Single mutations in a nanobody directed at a bacterial anti-sigma factor antagonist

Target, a bacterial anti-sigma factor antagonist: MQVQESKKGTVLVVAPRGRLDASTAGEFQRRLSASIDGGETRILLDFSDLTNISSAGLRTLLAAAKRLQGRNGQFAICGLRENVASAFKRSGFHEIIKIFPDESAALASYI

Starting nanobody binder (both chains numbered sequentially): DVQLQASGGGSVQAGGSLRLSCVASQNLPSDAGLGWYRQVPGSQRERVALILFGFTNYAGSVEGRFTISRDNAKNSIYLQMNNLKPEDSAVYYCRARFGEEYWGQGTQVTVSS

Predicted structure:
């Protein structure tokens, strides 16, 4: 899994490519944890190139959300492909984490 | 077909505690989104607490006073309600979501001053 990172103002944008599943979730979780522990409090996940997510992937996202919640941070996701959006809906994940259609909409919410 | 049976409601004085239980008729998947909601007559049902993969989320009005938990061995969801206030009076419903939504029949909680 390739991961692109950039800063847009105070927001760390993290854009994984490929699959977020049992084989990739551990490293992704460690990457997000390291960024949060290093002081990032405003994180946007750009999932526009994410092709698949499993239950292990969903747990990784919730762990990051919990870590940021303890630091009064902000965490959102944008750019879901249809199959990933369906996986979120199945568990009600979208009721817990804020989802935006694209990066512009999401960044506007980080004021 | 999943059936949810809620129980543990009742009448209590302000400052008191209650523990709600919700038992499912079959195993709930590990990725099921589970929660408690409440409704006062004339209002929409509102979210009280959610649990998914051990992550919990609470309505602001109950945070620090209520605790949701899950017991997979018993197919059960719990809501521990402490320091109850009259505004917590409502019918409480449990919900499970895994594709479809499944709701319990509700249990009445009445908190008097």

Every structure and binding outcome reported here was predicted by computation, and none was measured.

(1) For S30F, in CDR1, predicted binding was essentially unchanged relative to the starting design, which remained the current lead. The serine had made no consistent contact with the target, whereas the phenylalanine rested against target R59. This added packing brought no evident benefit.

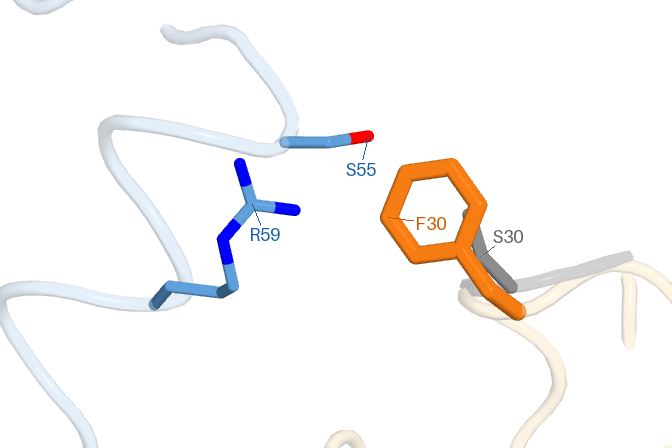
S30F beside target S55 and R59, with the old side chain in gray, the new one in orange and target residues in blue. Throughout, dashed lines are the polar contacts of just the one model drawn; some don't hold up in repeat predictions, and the text doesn't count them.

(2) S30K left the binder's predicted hold on the target about as it was, and was not kept. Like the serine, the lysine found no steady partner. The backbone hydrogen bond between binder G33 and target S91 was lost, without an apparent net cost.

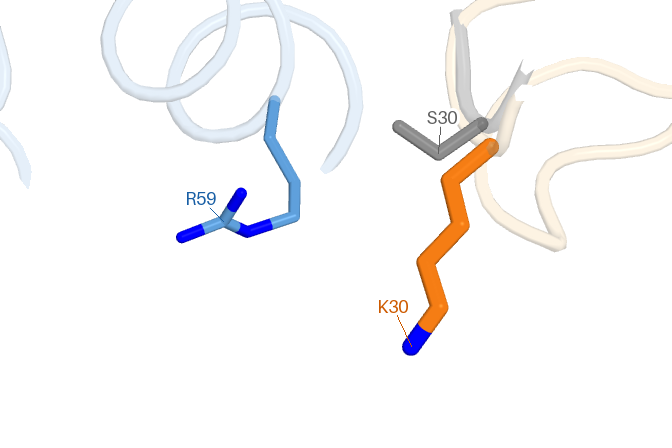
S30K, shown with target R59.

(3) Compared with the current lead, the binder carrying F55Y in CDR2 showed a gain in predicted affinity, and it became the new lead. Both rings packed against target L62, A65, K66 and I96, so the contacts did not explain the gain. Tyrosine preserves the aromatic surface and adds a hydroxyl, which may suit a patch where nonpolar side chains border a lysine.

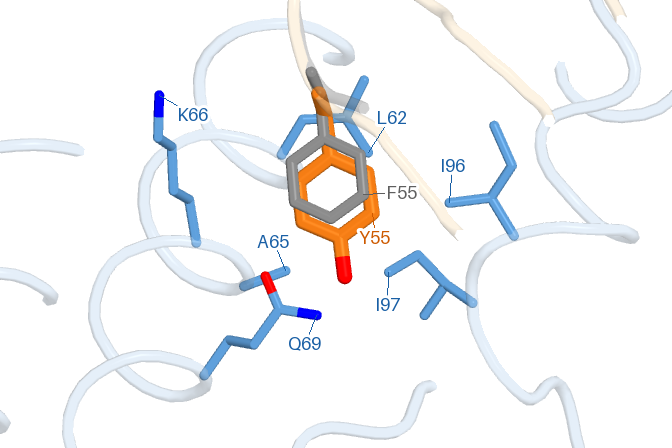
F55Y among target L62, A65, K66, Q69, I96 and I97.

(4) The Y55S mutant was predicted to bind more weakly than the current lead and was set aside. Serine still reached target L62, but not A65, K66 or I96, suggesting that it was too small to cover the patch. The G33 hydrogen bond to target S91 and the packing of binder L50 on target E95 also disappeared. New contacts from binder F53 and R97, to target S91 and G92 respectively, did not compensate.

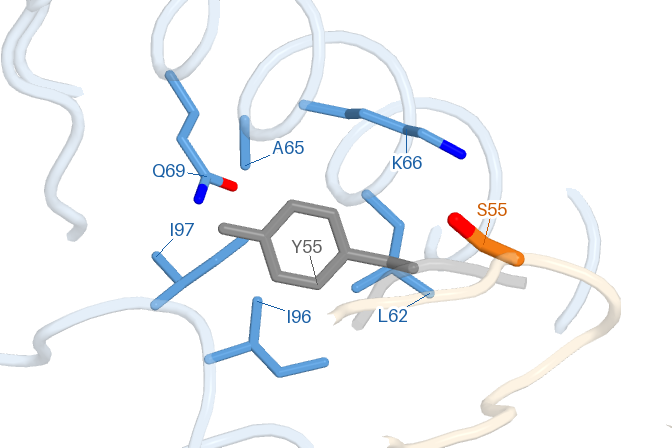
Y55S, shown with target L62, A65, K66, Q69, I96 and I97.

(5) L52G, also in CDR2, made the predicted hold on the target far looser. The leucine had packed against target L62, S91, F93 and I96, a largely hydrophobic cluster, and without it no reliable bound structure was obtained. Removing the side chain probably left this cluster unfilled and may also have made the loop more flexible. The lead kept L52.

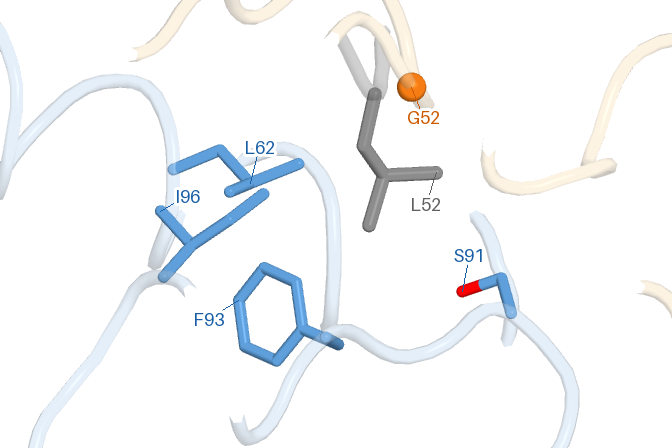
L52G among target L62, S91, F93 and I96.

(6) The binder carrying L50E in CDR2 showed a large loss of predicted affinity and was discarded. L50 had lain against target E95 and I96, whereas the mutant could not be placed on the target with confidence. A carboxylate here would plausibly be repelled by E95 and poorly solvated beside I96.

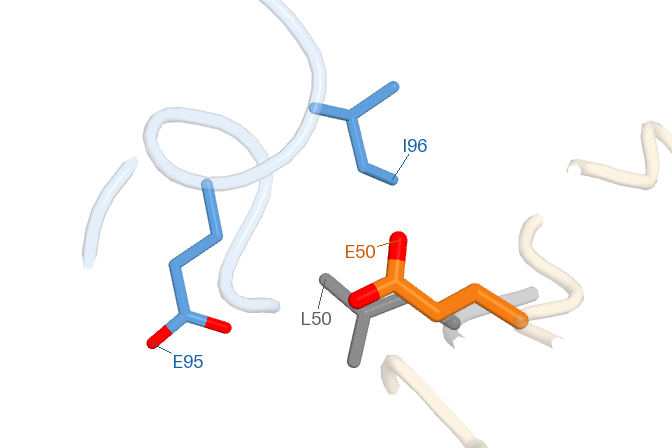
L50E, shown with target E95 and I96.

(7) With D31F in CDR1, predicted binding weakened relative to the current lead, and the mutation was not retained. The aspartate had hydrogen-bonded to target S55. The phenylalanine instead packed on target R90 and formed a backbone hydrogen bond with target S91, which apparently did not make up for the lost polar contact.

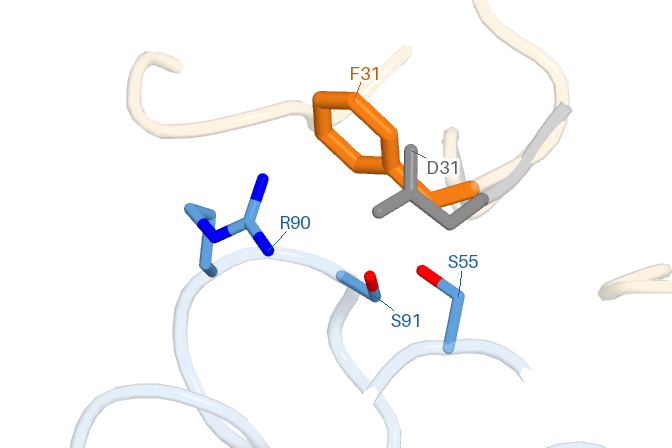
D31F, shown with target S55, R90 and S91.

(8) T56H, in CDR2, loosened the modelled hold considerably, and the lead kept T56. The threonine had only grazed target Q69, and the histidine only grazed target K66, but contacts changed elsewhere. Binder D31 gained a salt bridge with target R90, and binder Y55 traded target A65 for A63. The G33 hydrogen bond to target S91 and the L50 contact with target E95 were lost. The cost therefore seemed to arise from a shift in how the binder sat.

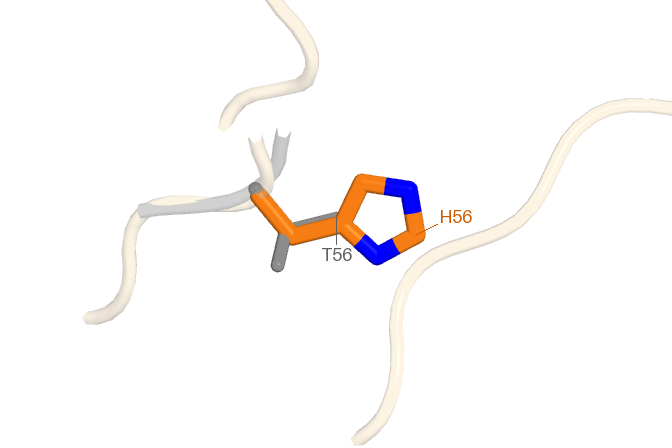
T56H, with the old binder laid onto the new pose and no target residue near enough to be drawn.

(9) The binder carrying S30E showed a gain in predicted affinity and became the current lead, now combining S30E/F55Y. Serine had at most brushed target R59, whereas glutamate formed a salt bridge with it. Since neither phenylalanine nor lysine had helped here, the benefit most likely came from the complementary charge rather than from a larger side chain.

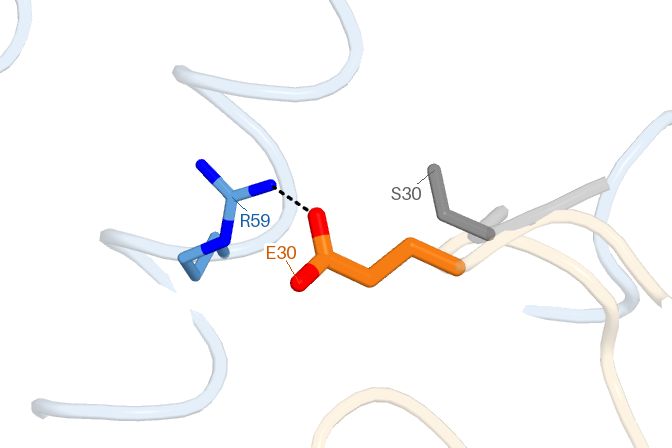
S30E, shown with target R59.

(10) For Y55G, predicted binding was greatly weakened, and the tyrosine was retained. In the current lead its ring covered target L62, A65, K66, Q69, I96 and I97, but the glycine mutant gave no dependable complex. The order at this position, tyrosine ahead of phenylalanine, with serine and especially glycine losing ground, suggested that the patch needs a broad ring.

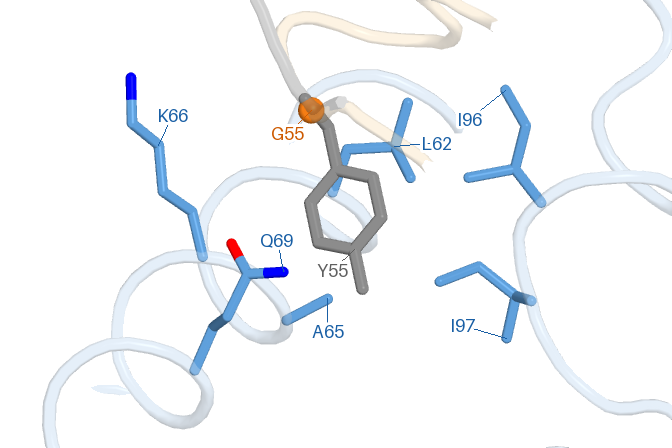
Y55G laid onto the earlier design's pose, with target L62, A65, K66, Q69, I96 and I97.

(11) G99I, in CDR3, left the predicted hold far looser and was rejected. The glycine had formed a backbone-to-backbone hydrogen bond with target R90, which the isoleucine hardly contacted. Binder E101 no longer lay near the like-charged target E95, but any relief was insufficient. A branched side chain may have prevented the close approach of the two backbones.

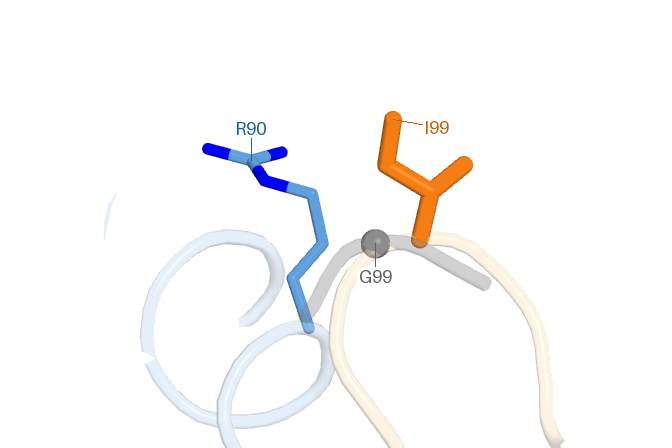
G99I, shown with target R90.

(12) Compared with the current lead, the binder carrying F98W in CDR3 showed no appreciable change in predicted affinity, and F98 was kept. Either ring made only glancing contact with target R90, so the larger one apparently had little extra surface to engage.

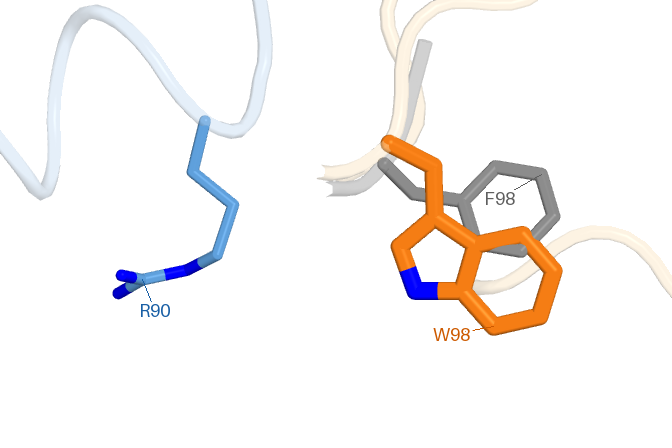
F98W, shown with target R90.

(13) The N57E mutant, altered in CDR2, was predicted to bind more weakly and was not carried forward. Asparagine had lightly touched target E95 and I96, while glutamate lightly touched Q69 and I96. Binder R47 gained a salt bridge with target E95, but the D31 hydrogen bond to target S55 and the L50 packing on E95 were lost. As with L50E, an acid near target E95 may have been unfavorable.

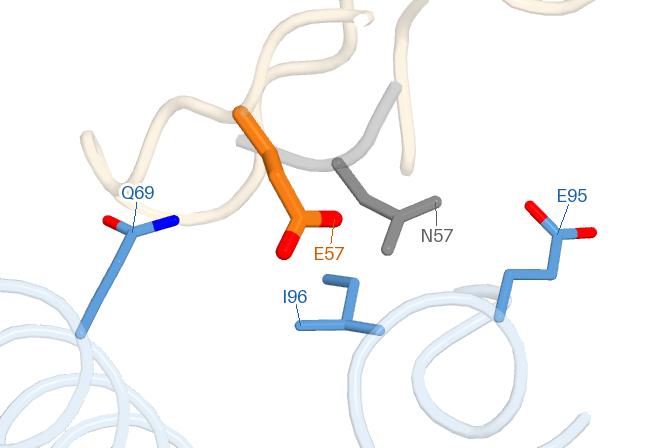
N57E, shown with target Q69, E95 and I96.

(14) R97Y, in CDR3, sharply loosened the computed hold, and the arginine stayed. It had hydrogen-bonded to the backbone of target K89 and packed on S91. Tyrosine packed on target S91, G92, H94 and E95 and hydrogen-bonded to E95. However, the E30 salt bridge to target R59, the Y55 contact with target A65 and the G99 hydrogen bond to target R90 all disappeared. The richer local contacts apparently came at the expense of the wider interface.

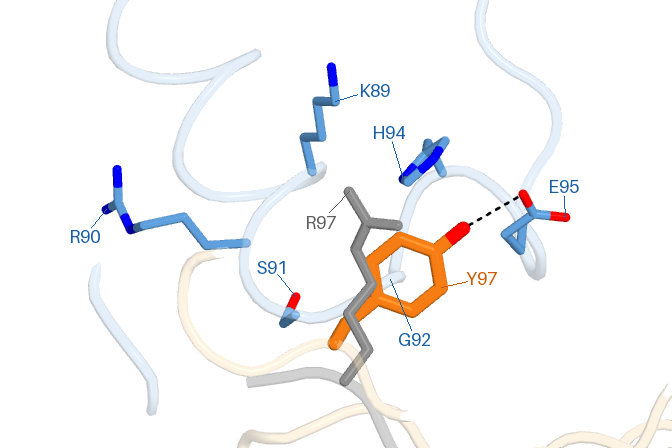
R97Y among target K89, R90, S91, G92, H94 and E95.

(15) The binder carrying G99Q showed a large loss of predicted affinity and was dropped. Like isoleucine, glutamine gave up the backbone hydrogen bond with target R90 and scarcely touched that residue. Binder R97 gained packing on target K89 and R90, and binder E101 again lost its proximity to target E95, without rescuing the mutant. Similar results with polar and nonpolar side chains suggested a need for glycine's small size or backbone freedom.

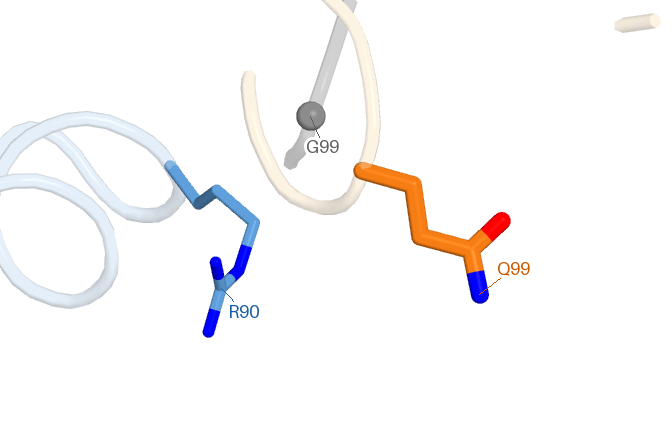
G99Q, shown with target R90.

(16) With G33T in CDR1, predicted binding improved, and the current lead became S30E/G33T/F55Y. Threonine kept the glycine's backbone hydrogen bond with target S91, added hydrogen bonds to the backbone of target S91 and G92, and packed on G92. Binder R97 also gained a salt bridge with target E95, while L52 lost contact with target S91. A short hydroxyl-bearing side chain seemed well matched to this accessible stretch of target backbone.

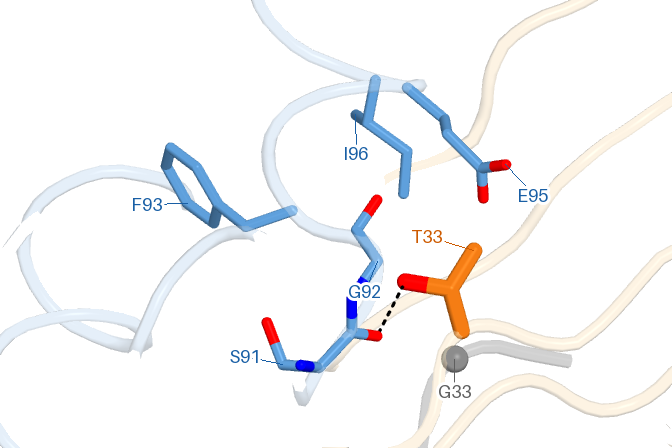
G33T among target S91, G92, F93, E95 and I96.

(17) L52H left the predicted hold far looser than that of the current lead, which was retained. Histidine contacted target L62, F93 and I96, just as leucine had, but binder F53 lost target L58 and binder R97 lost its salt bridge with target E95. A flat, polar ring probably fitted the hydrophobic cluster poorly despite touching the same residues.

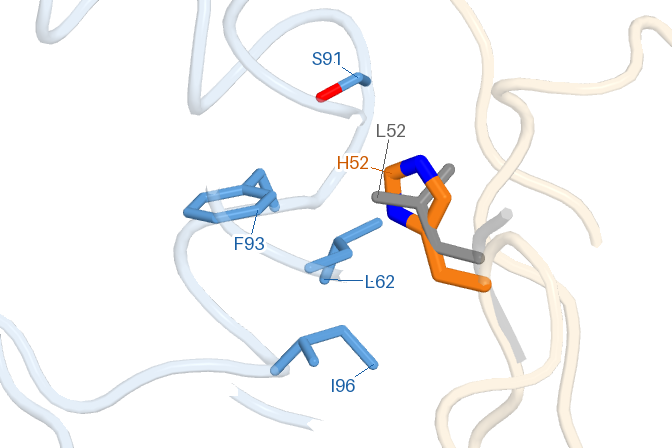
L52H among target L62, S91, F93 and I96.

(18) The binder carrying T33I showed a large loss of predicted affinity, so T33 was kept. Isoleucine packed on target S91 and G92 but made none of the threonine's hydrogen bonds, including the one between backbones, and binder L52 lost contact with target F93. A missing hydroxyl alone could not explain this, because glycine had been tolerated. The extra nonpolar bulk probably also crowded the site.

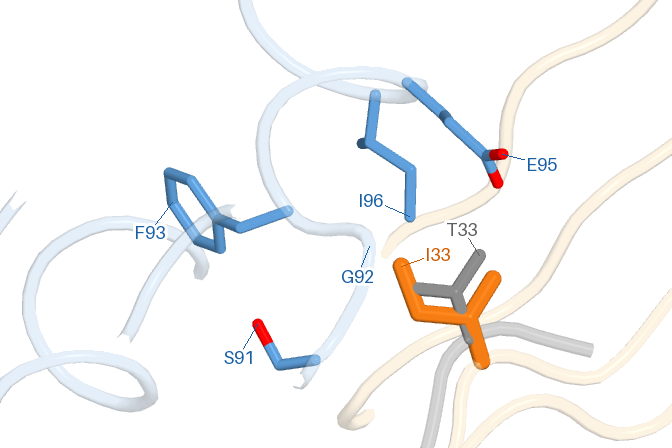
T33I among target S91, G92, F93, E95 and I96.

(19) For L52N, predicted binding was weakened relative to the current lead, and the mutation was not adopted. Asparagine retained contact with target L62 and I96 but not F93. Binder F53 again lost target L58, while binder N57 gained packing on target I96. Together with the glycine and histidine mutants, this suggested that position 52 needs both bulk and nonpolar character.

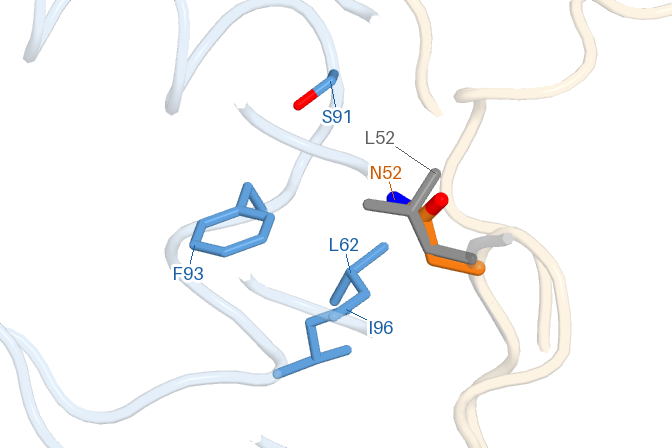
L52N among target L62, S91, F93 and I96.

The best design overall carried S30E/G33T/F55Y. It was predicted to bind far better than the starting nanobody, with a confidently modelled interface.

Final sequence: DVQLQASGGGSVQAGGSLRLSCVASQNLPEDATLGWYRQVPGSQRERVALILFGYTNYAGSVEGRFTISRDNAKNSIYLQMNNLKPEDSAVYYCRARFGEEYWGQGTQVTVSS

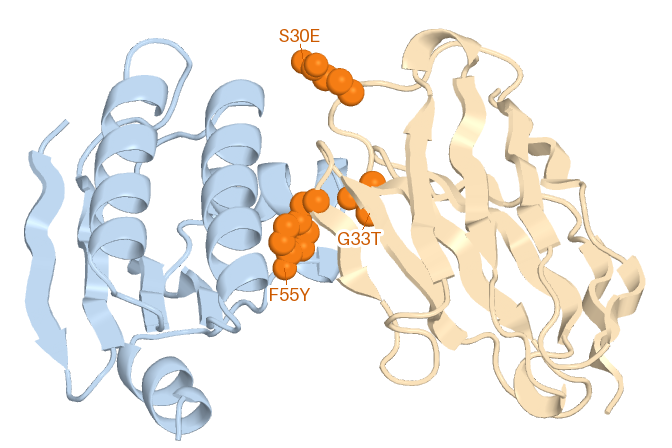
The final complex, with the target in pale blue, the binder in pale orange and the side chains that differ from the start as orange spheres.

For this target, the predictions favored a hydrophobic CDR2 covering the helical surface around target L62, F93 and I96. That meant leucine at binder positions 50 and 52 and an aromatic ring, preferably tyrosine, at 55. Binder F53 packed on target S55, L58, R59 and L62, although it was never varied.

Around this core, the predictions favored specific polar partners: glutamate at binder position 30 for target R59, aspartate at 31 for target S55, and threonine at 33 for the backbone of target S91 and G92. In CDR3 they favored arginine at 97, which joined the untested binder R95 in pairing with target E95, and glycine at 99 against the backbone of target R90. Position 98 accepted either phenylalanine or tryptophan.

The predictions disfavored small or polar side chains at binder position 52, loss of the ring at 55, acids at 50 or 57 near target E95, and bulky side chains at 33 or 99. They also disfavored larger rings at 31, 56 and 97, where new contacts did not make up for the established ones that were lost.